# Redesigning a minibinder for an E. coli polysialyltransferase

The target is an alpha-2,8-polysialyltransferase family protein from Escherichia coli.

Target sequence: MIFDASLKKLRKLFVNPIGFFRDSWFFNSKNKAEELLSPLKIKSKNIFIISNLGQLKKAESFVQKFSKRSNYLIVLATEKNTEMPKIIVEQINNKLFSSYKVLFIPTFPNVFSLKKVIWFYNVYNYLVLNSKAKDAYFMSYAQHYAIFVYLFKKNNIRCSLIEEGTGTYKTEKENPVLNI

Starting binder: GKVTEKERVEVLSDMMELVKEIPKKHGIEDDDAQFDLRESMRMTVMRYLRNNDKEGAENYLKEMREKYLG

In silico complex, binder last:
Amino acid sequence: MIFDASLKKLRKLFVNPIGFFRDSWFFNSKNKAEELLSPLKIKSKNIFIISNLGQLKKAESFVQKFSKRSNYLIVLATEKNTEMPKIIVEQINNKLFSSYKVLFIPTFPNVFSLKKVIWFYNVYNYLVLNSKAKDAYFMSYAQHYAIFVYLFKKNNIRCSLIEEGTGTYKTEKENPVLNI
Amino acid sequence: GKVTEKERVEVLSDMMELVKEIPKKHGIEDDDAQFDLRESMRMTVMRYLRNNDKEGAENYLKEMREKYLG
């Protein structure tokens, strides 16, 4: 029999199905993004999106060399590496980034889930709408980033990719993610 | 006091360990079930954190660990 005590314990986690649906992204998506991210006001003119320590160092190098604007840092974390966001937070240079937010995103390999797509859209949309940024800087081309880039562009925020290497970056005109 | 972003990251990181460990221990591989667990726990934790109740969030996670991981 494949139904064992372990399955029963997991089902008990969802013992209040009415409460579960009340909290579901499917039925409460806009308000749930606000609950996840609130309070959020991004007044900085630049937003940098990173997911690891190497990307943090590249963003800081770019800011030191090229930025004369205020900078906000978004750190994308997953359940696959829960220590990395803690390490990143300890190493952020507060003179280069005025503030930051760590956002725990769902694991990407099964992104075709409708629940995950709605989650990404609503959470990223809330972040963009609560931002006064002029420019957003990305380090990666993952599929959920396409949603983020689309939402930034829809709101007249320029998107640029910082390429690996010596700190060279591309504008959105040269970024293949933006053509997707 | 108010819960800082650093404190929020610590609590949410601990929560994500449970989100990973509970399905693994119980042999639950369905992505939608894991997503539903993740969002249910996050909603509860975020309710505590929005009320600046870090201890409440930590106690919730301790109870979930004891109940489902032993």

All structures and binding changes here are computed, not measured in a lab.

## R to E at position 8, M to F at position 16

Problem: In the binder's first helix, R8 sits near the target's like-charged K101, and M16 touches target E79 and F104. What do these replacements do to binding?

Solution: They strengthen predicted binding, and this mutant becomes the current lead. The pose shifts, E8 forms a salt bridge with K101, and F16 keeps methionine's partners. Turning repulsion into attraction plausibly helps, though the aromatic ring may contribute too.

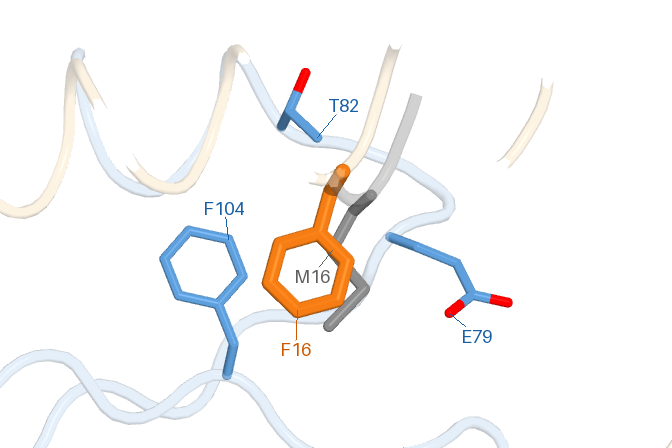
M to F at position 16 near target E79, T82 and F104, with the old side chain gray, the new orange and the target blue. Here and below, any dashes link polar atoms that lie close in one sampled model; some don't hold up in repeat predictions, and the text doesn't count them.

## E to Q at position 5, R to S at position 42

Problem: Binder E5 pairs with target K101 and contacts Y100 and V102. Second-helix R42 touches target L36 and hydrogen-bonds to F104's backbone. What happens to affinity?

Solution: Predicted affinity is about unchanged. Q5 loses only the salt bridge, while S42 merely grazes L36. Binder R38 takes over the backbone bond, perhaps compensating.

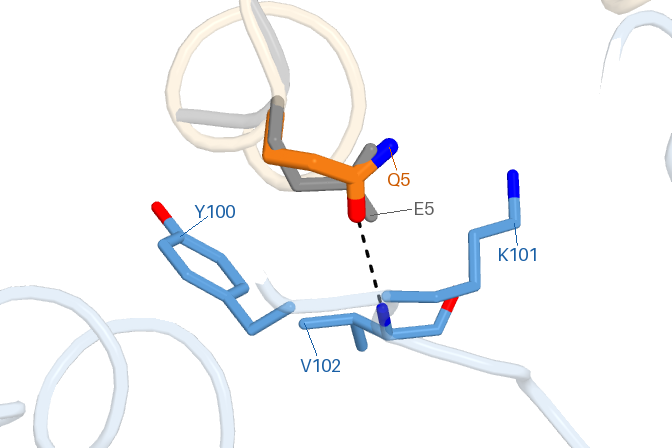
E to Q at position 5, with target Y100, K101 and V102.

## E to L at position 10, S to G at position 40, T to V at position 44

Problem: Binder E10 grazes target K86, while S40 and T44 have no lasting partners. Does this mutant bind better?

Solution: No, about the same in the prediction. L10 rests against K86, apparently adding little, and the other two remain unengaged.

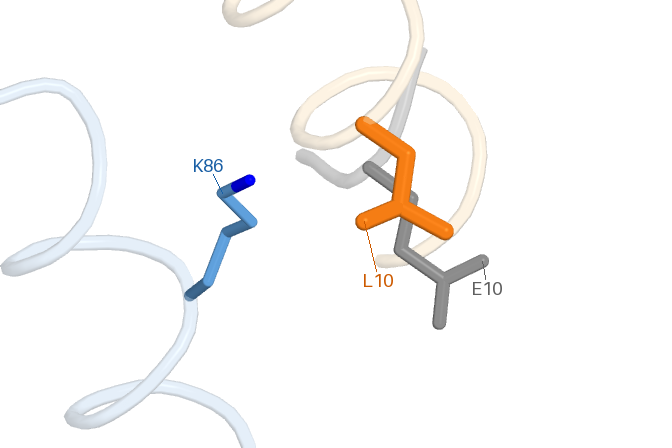
E to L at position 10, with target K86.

## R to I at position 42, Y to I at position 68

Problem: Binder R42 contacts target L36 and F104, while third-helix Y68 has no stable partner. Does this mutant hold on more tightly?

Solution: Seemingly not; its modelled grip loosens. The binder adopts a different pose, with I42 brushing target A146 and V177. Branched isoleucine may fit the original site poorly, but the change at 68 clouds the cause.

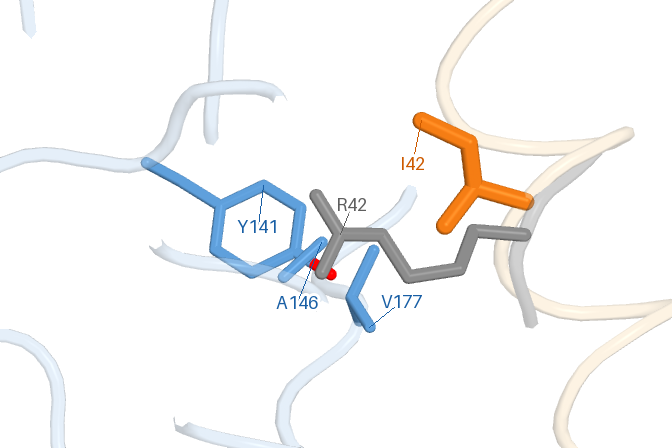
R to I at position 42 near target Y141, A146 and V177, with the old binder laid onto the new pose.

## E to L at position 5, R to K at position 38, Y to L at position 60

Problem: Binder E5 bonds to target K101 and V102's backbone, R38 pairs with target E79, and Y60 is unengaged. How does this mutant fare against the current lead?

Solution: It is predicted to fare worse. K38 keeps its pairing and L60 reaches target F3, but L5 makes only nonpolar contacts. Binder E8 also releases K101, so losing these polar links may be the cost.

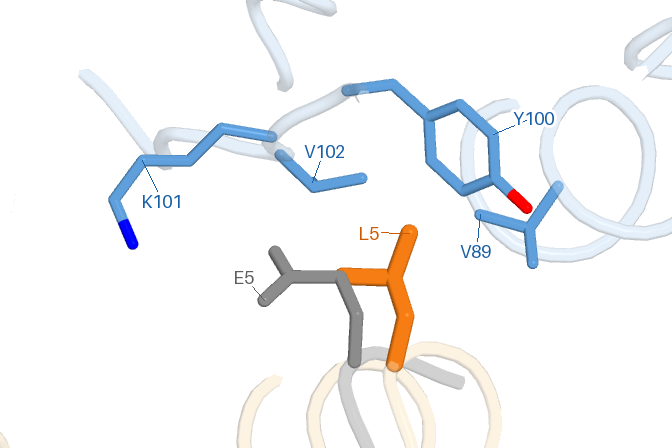
E to L at position 5, with target V89, Y100, K101 and V102.

## F to L at position 16, E to M at position 17

Problem: Binder F16 lies against target E79 and F104, and E17 hydrogen-bonds to target T82. What do the replacements do to binding?

Solution: They weaken predicted binding. L16 keeps both partners, but M17 touches T82 without bonding, and binder K20 loses its bond to E79's backbone. Greasy contact seems a poor substitute here.

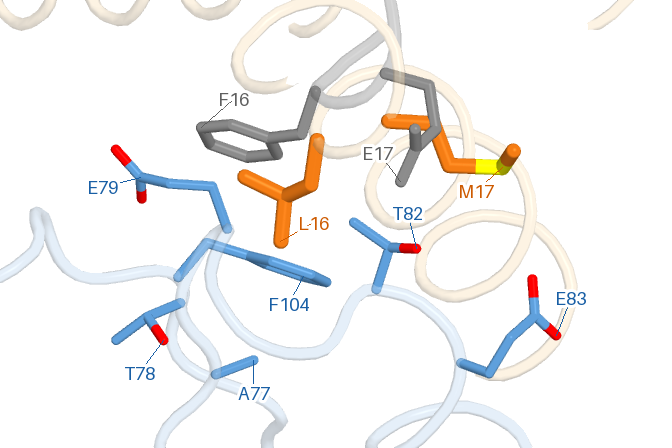
F to L at position 16 and E to M at position 17, with target E79, T82 and F104.

## R to N at position 50, Y to R at position 68

Problem: Binder R50 hydrogen-bonds to the backbone of target E35, and Y68 is unengaged. What happens to affinity?

Solution: Computed affinity holds steady. N50 bonds to target L37's backbone instead, and R68 finds no partner. One backbone bond apparently serves for another.

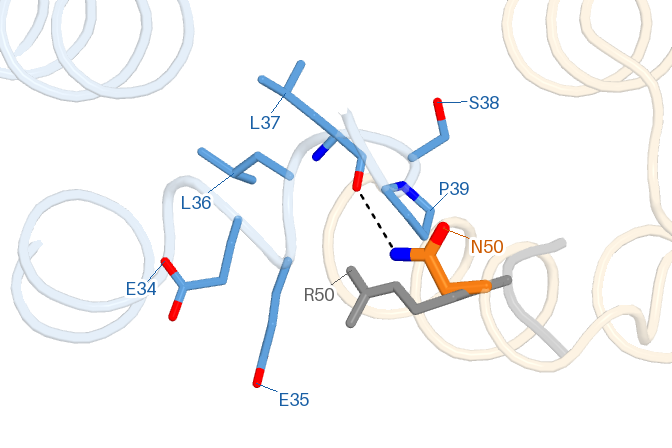
R to N at position 50, with target E35, L36 and L37.

## K to W at position 6, Y to L at position 48, Y to L at position 60

Problem: Binder K6 touches target V89 and pairs with E90. Neither tyrosine has a steady partner. Does this mutant bind better?

Solution: No, it is predicted to bind worse. W6 spreads over target K86, V89 and E90 without a salt bridge, and binder V9 loses target P85 and K86. Bulk may disturb the fit, or the leucines may unsettle the fold.

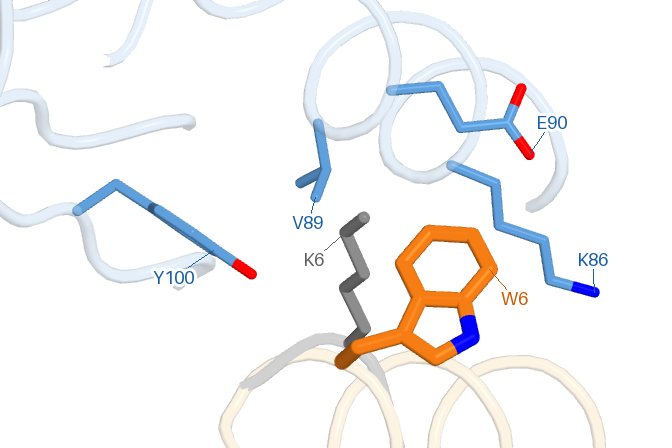
K to W at position 6, with target K86, V89 and E90.

## K to Q at position 20, A to H at position 33, F to E at position 35

Problem: Binder K20 bonds to target E79's backbone, A33 is unengaged, and F35 nestles among target P106, K115, K116 and W119. Is the grip tighter?

Solution: Seemingly not; the predicted grip loosens. Q20 keeps its bond and H33 stays unengaged, but E35 only skims K115, and neighboring links to K115, K116 and W119 vanish. This patch probably wants a hydrophobic ring despite its lysines.

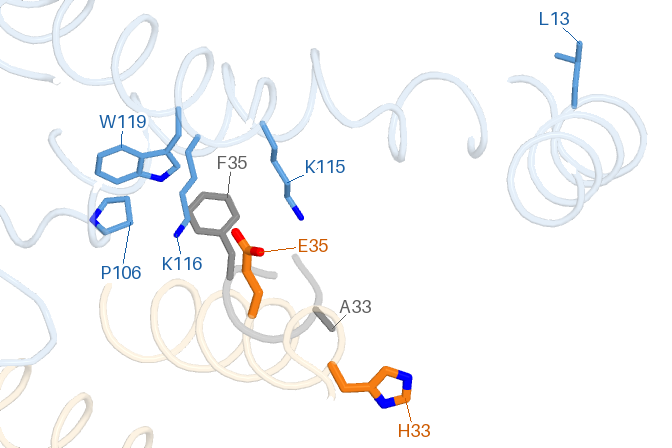
F to E at position 35 and A to H at position 33, with target P106, K115, K116 and W119.

## F to M at position 16, A to G at position 33, D to G at position 36

Problem: Binder F16 contacts target E79 and F104, A33 has no partner, and D36 pairs with target K115. How does this mutant compare?

Solution: It fares worse in the prediction. M16 keeps both partners, but G36 loses the salt bridge, and binder K20 and R38 lose their bonds to E79. Two glycines may also loosen the second helix.

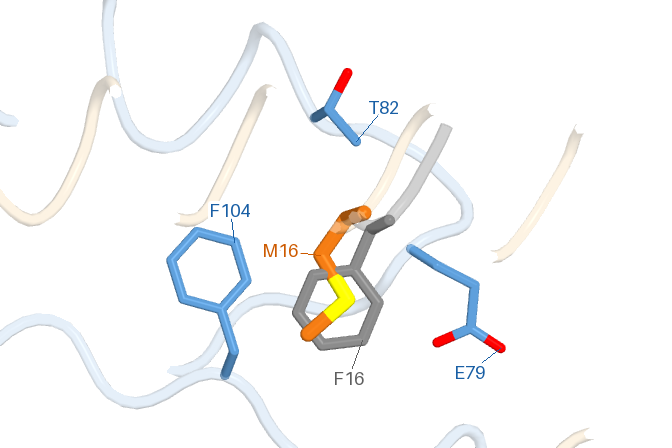
F to M at position 16, with target E79, T82 and F104.

## D to G at position 36, R to K at position 50

Problem: Binder D36 pairs with target K115, and R50 bonds to target E35's backbone. What does this combination do to binding?

Solution: It weakens modelled binding. K50 bonds to the backbone of target E34, E35 and S38, so the disengaged G36 is the likelier cause.

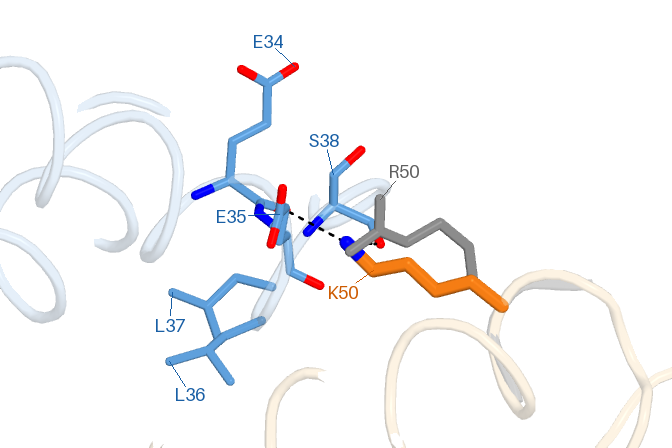
R to K at position 50, with target E34, E35 and S38.

## E to Y at position 5, L to W at position 12, S to I at position 13

Problem: Binder E5 pairs with target K101, L12 touches target F104, and S13 bonds to target T82's backbone. What happens to affinity?

Solution: Predicted affinity falls sharply. W12 still meets F104, but I13 cannot make serine's bond, and both salt bridges to K101 disappear. Three larger side chains may push the first helix out of place.

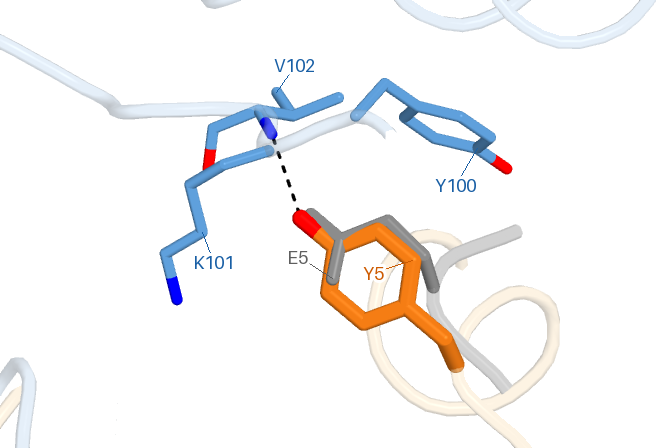
E to Y at position 5, with target Y100, K101 and V102.

## D to G at position 36, R to Q at position 42, Y to F at position 60

Problem: Binder D36 pairs with target K115, R42 contacts target L36 and F104, and Y60 is unengaged. Does this mutant bind better?

Solution: No, its predicted binding is far worse. G36 has no partner, and Q42 keeps only L36. Serine at 42 was tolerated, so the losses may compound, though the contacts do not fully explain the drop.

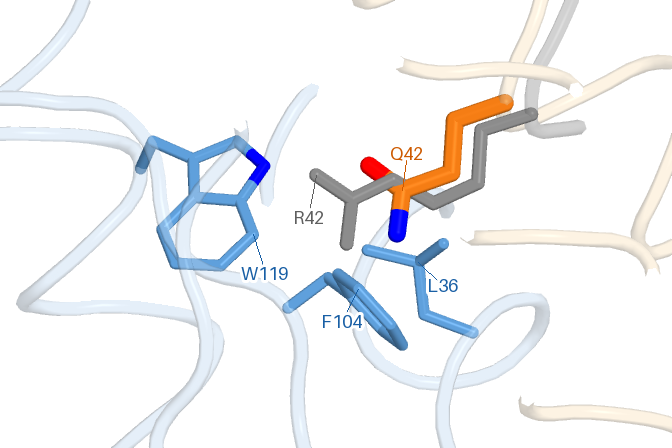
R to Q at position 42, with target L36, F104 and W119.

## F to W at position 16, E to P at position 39

Problem: Binder F16 touches target E79 and F104, and E39 hydrogen-bonds to target W119. Does this mutant hold on more tightly?

Solution: Seemingly not; its computed grip loosens greatly. W16 keeps both partners, while P39 loses W119. Proline lacks a backbone amide hydrogen and probably distorts the second helix.

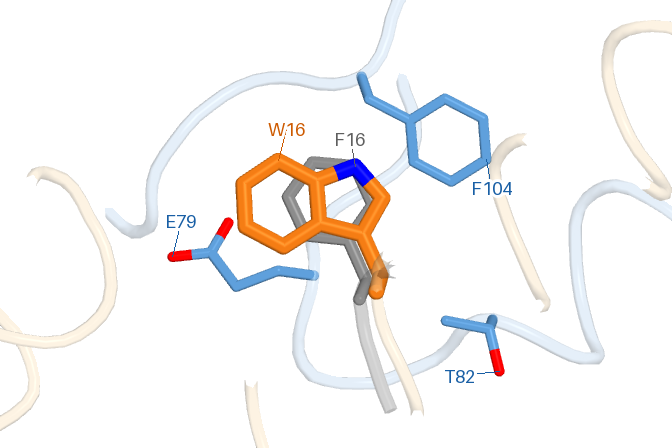
F to W at position 16, with target E79, T82 and F104.

## F to W at position 16, R to G at position 50

Problem: Binder F16 meets target E79 and F104, and R50 bonds to target E35's backbone. How does this mutant fare?

Solution: It is expected to fare worse. W16 adds target T78, T82 and I105 and a hydrogen bond to E79, but G50 loses its hold. Either that loss or tryptophan's bulk could be responsible.

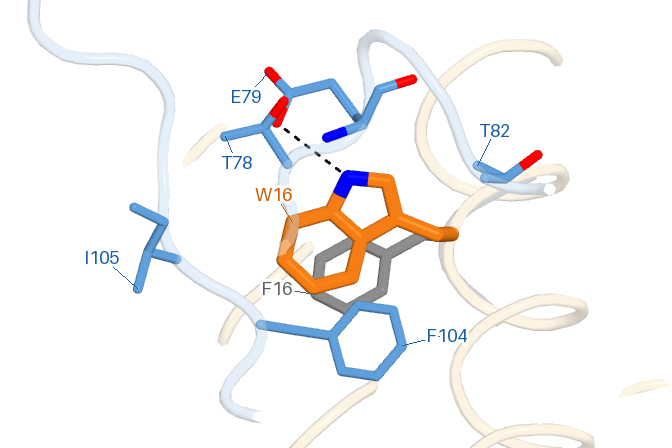
F to W at position 16, with target T78, E79, T82, F104 and I105.

## V to I at position 9, E to S at position 10, M to I at position 43

Problem: Binder V9 sits against target P85, K86 and V102, E10 grazes K86, and M43 touches target K32 and L36. What do the replacements do to binding?

Solution: They weaken predicted binding. I9 loses P85, I43 moves to target E35, and binder S13 and E17 stop bonding to T82. The extra carbon at 9 may displace the first helix.

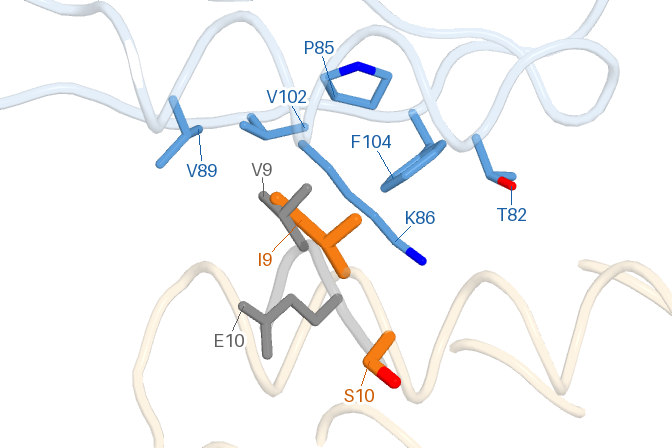
V to I at position 9 and E to S at position 10, with target P85, K86 and V102.

## D to G at position 36, R to K at position 47

Problem: Binder D36 and R47 form salt bridges with target K115 and E35, respectively. What happens to affinity?

Solution: Predicted affinity drops. Both bridges vanish, even though lysine keeps the charge, perhaps because its reach is shorter.

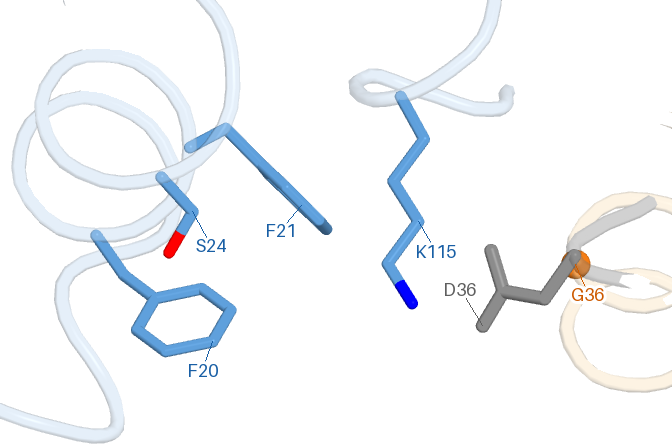
D to G at position 36, with target F20, F21, S24 and K115.

## E to L at position 10, V to A at position 19, M to I at position 43

Problem: Binder E10 grazes target K86, V19 is unengaged, and M43 touches target K32 and L36. Does this mutant bind better?

Solution: Yes, the prediction is better, and it becomes the current lead. L10 leans on K86, I43 meets target E35 and L36, and binder M46 also reaches L36. Improved packing may help, but L10 and I43 each appeared earlier without a gain, and A19 stays unengaged, so none earns sole credit.

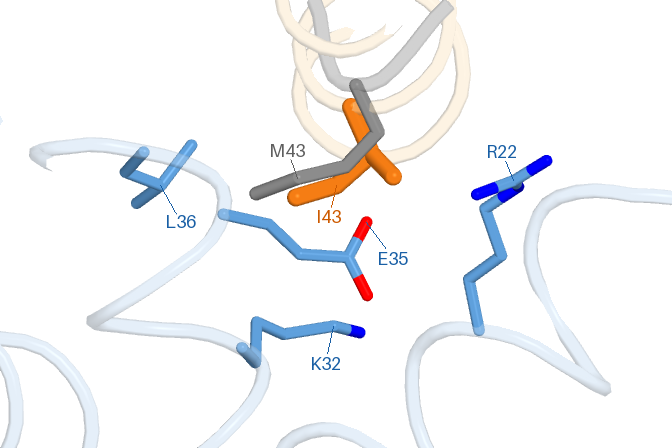
M to I at position 43, with target K32, E35 and L36.

## What this target wants

The last mutant is the best overall, carrying E8, L10, F16, A19 and I43.

Final binder: GKVTEKEEVLVLSDMFELAKEIPKKHGIEDDDAQFDLRESMRITVMRYLRNNDKEGAENYLKEMREKYLG

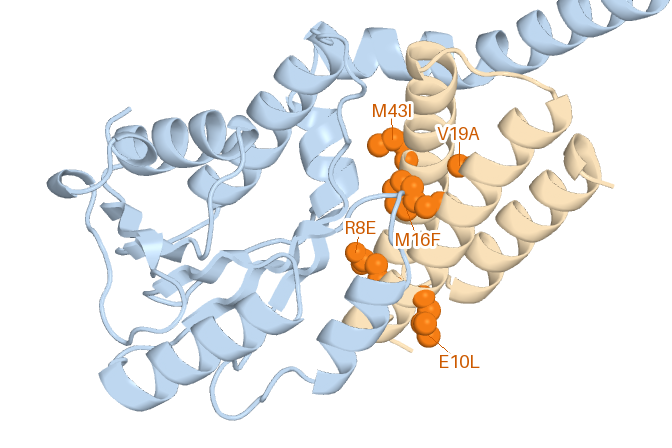
The final complex, with the target pale blue, the binder pale orange and changed side chains as orange spheres.

On the binder's first helix, the predictions favor acids at 5 and 8 facing target K101, although Q5 is tolerated, and K6 facing target E90. They favor compact V9, leucine at 10 and 12, F16 against target F104, and hydrogen-bonding S13 and E17 beside target T82.

On the second helix, they favor aromatic F35 and hydrogen-bonding E39 at target W119, hydrophobic residues at 43 and 46 against target L36, and a backbone-bonding side chain at 50. Binder D36, R38 and R47 supply opposite charges to target K115, E79 and E35.

The predictions argue against extra bulk along the first helix, isoleucine at 42, proline at 39 and glycine at 36 or 50. Because replacements always come in groups, these preferences remain inferences.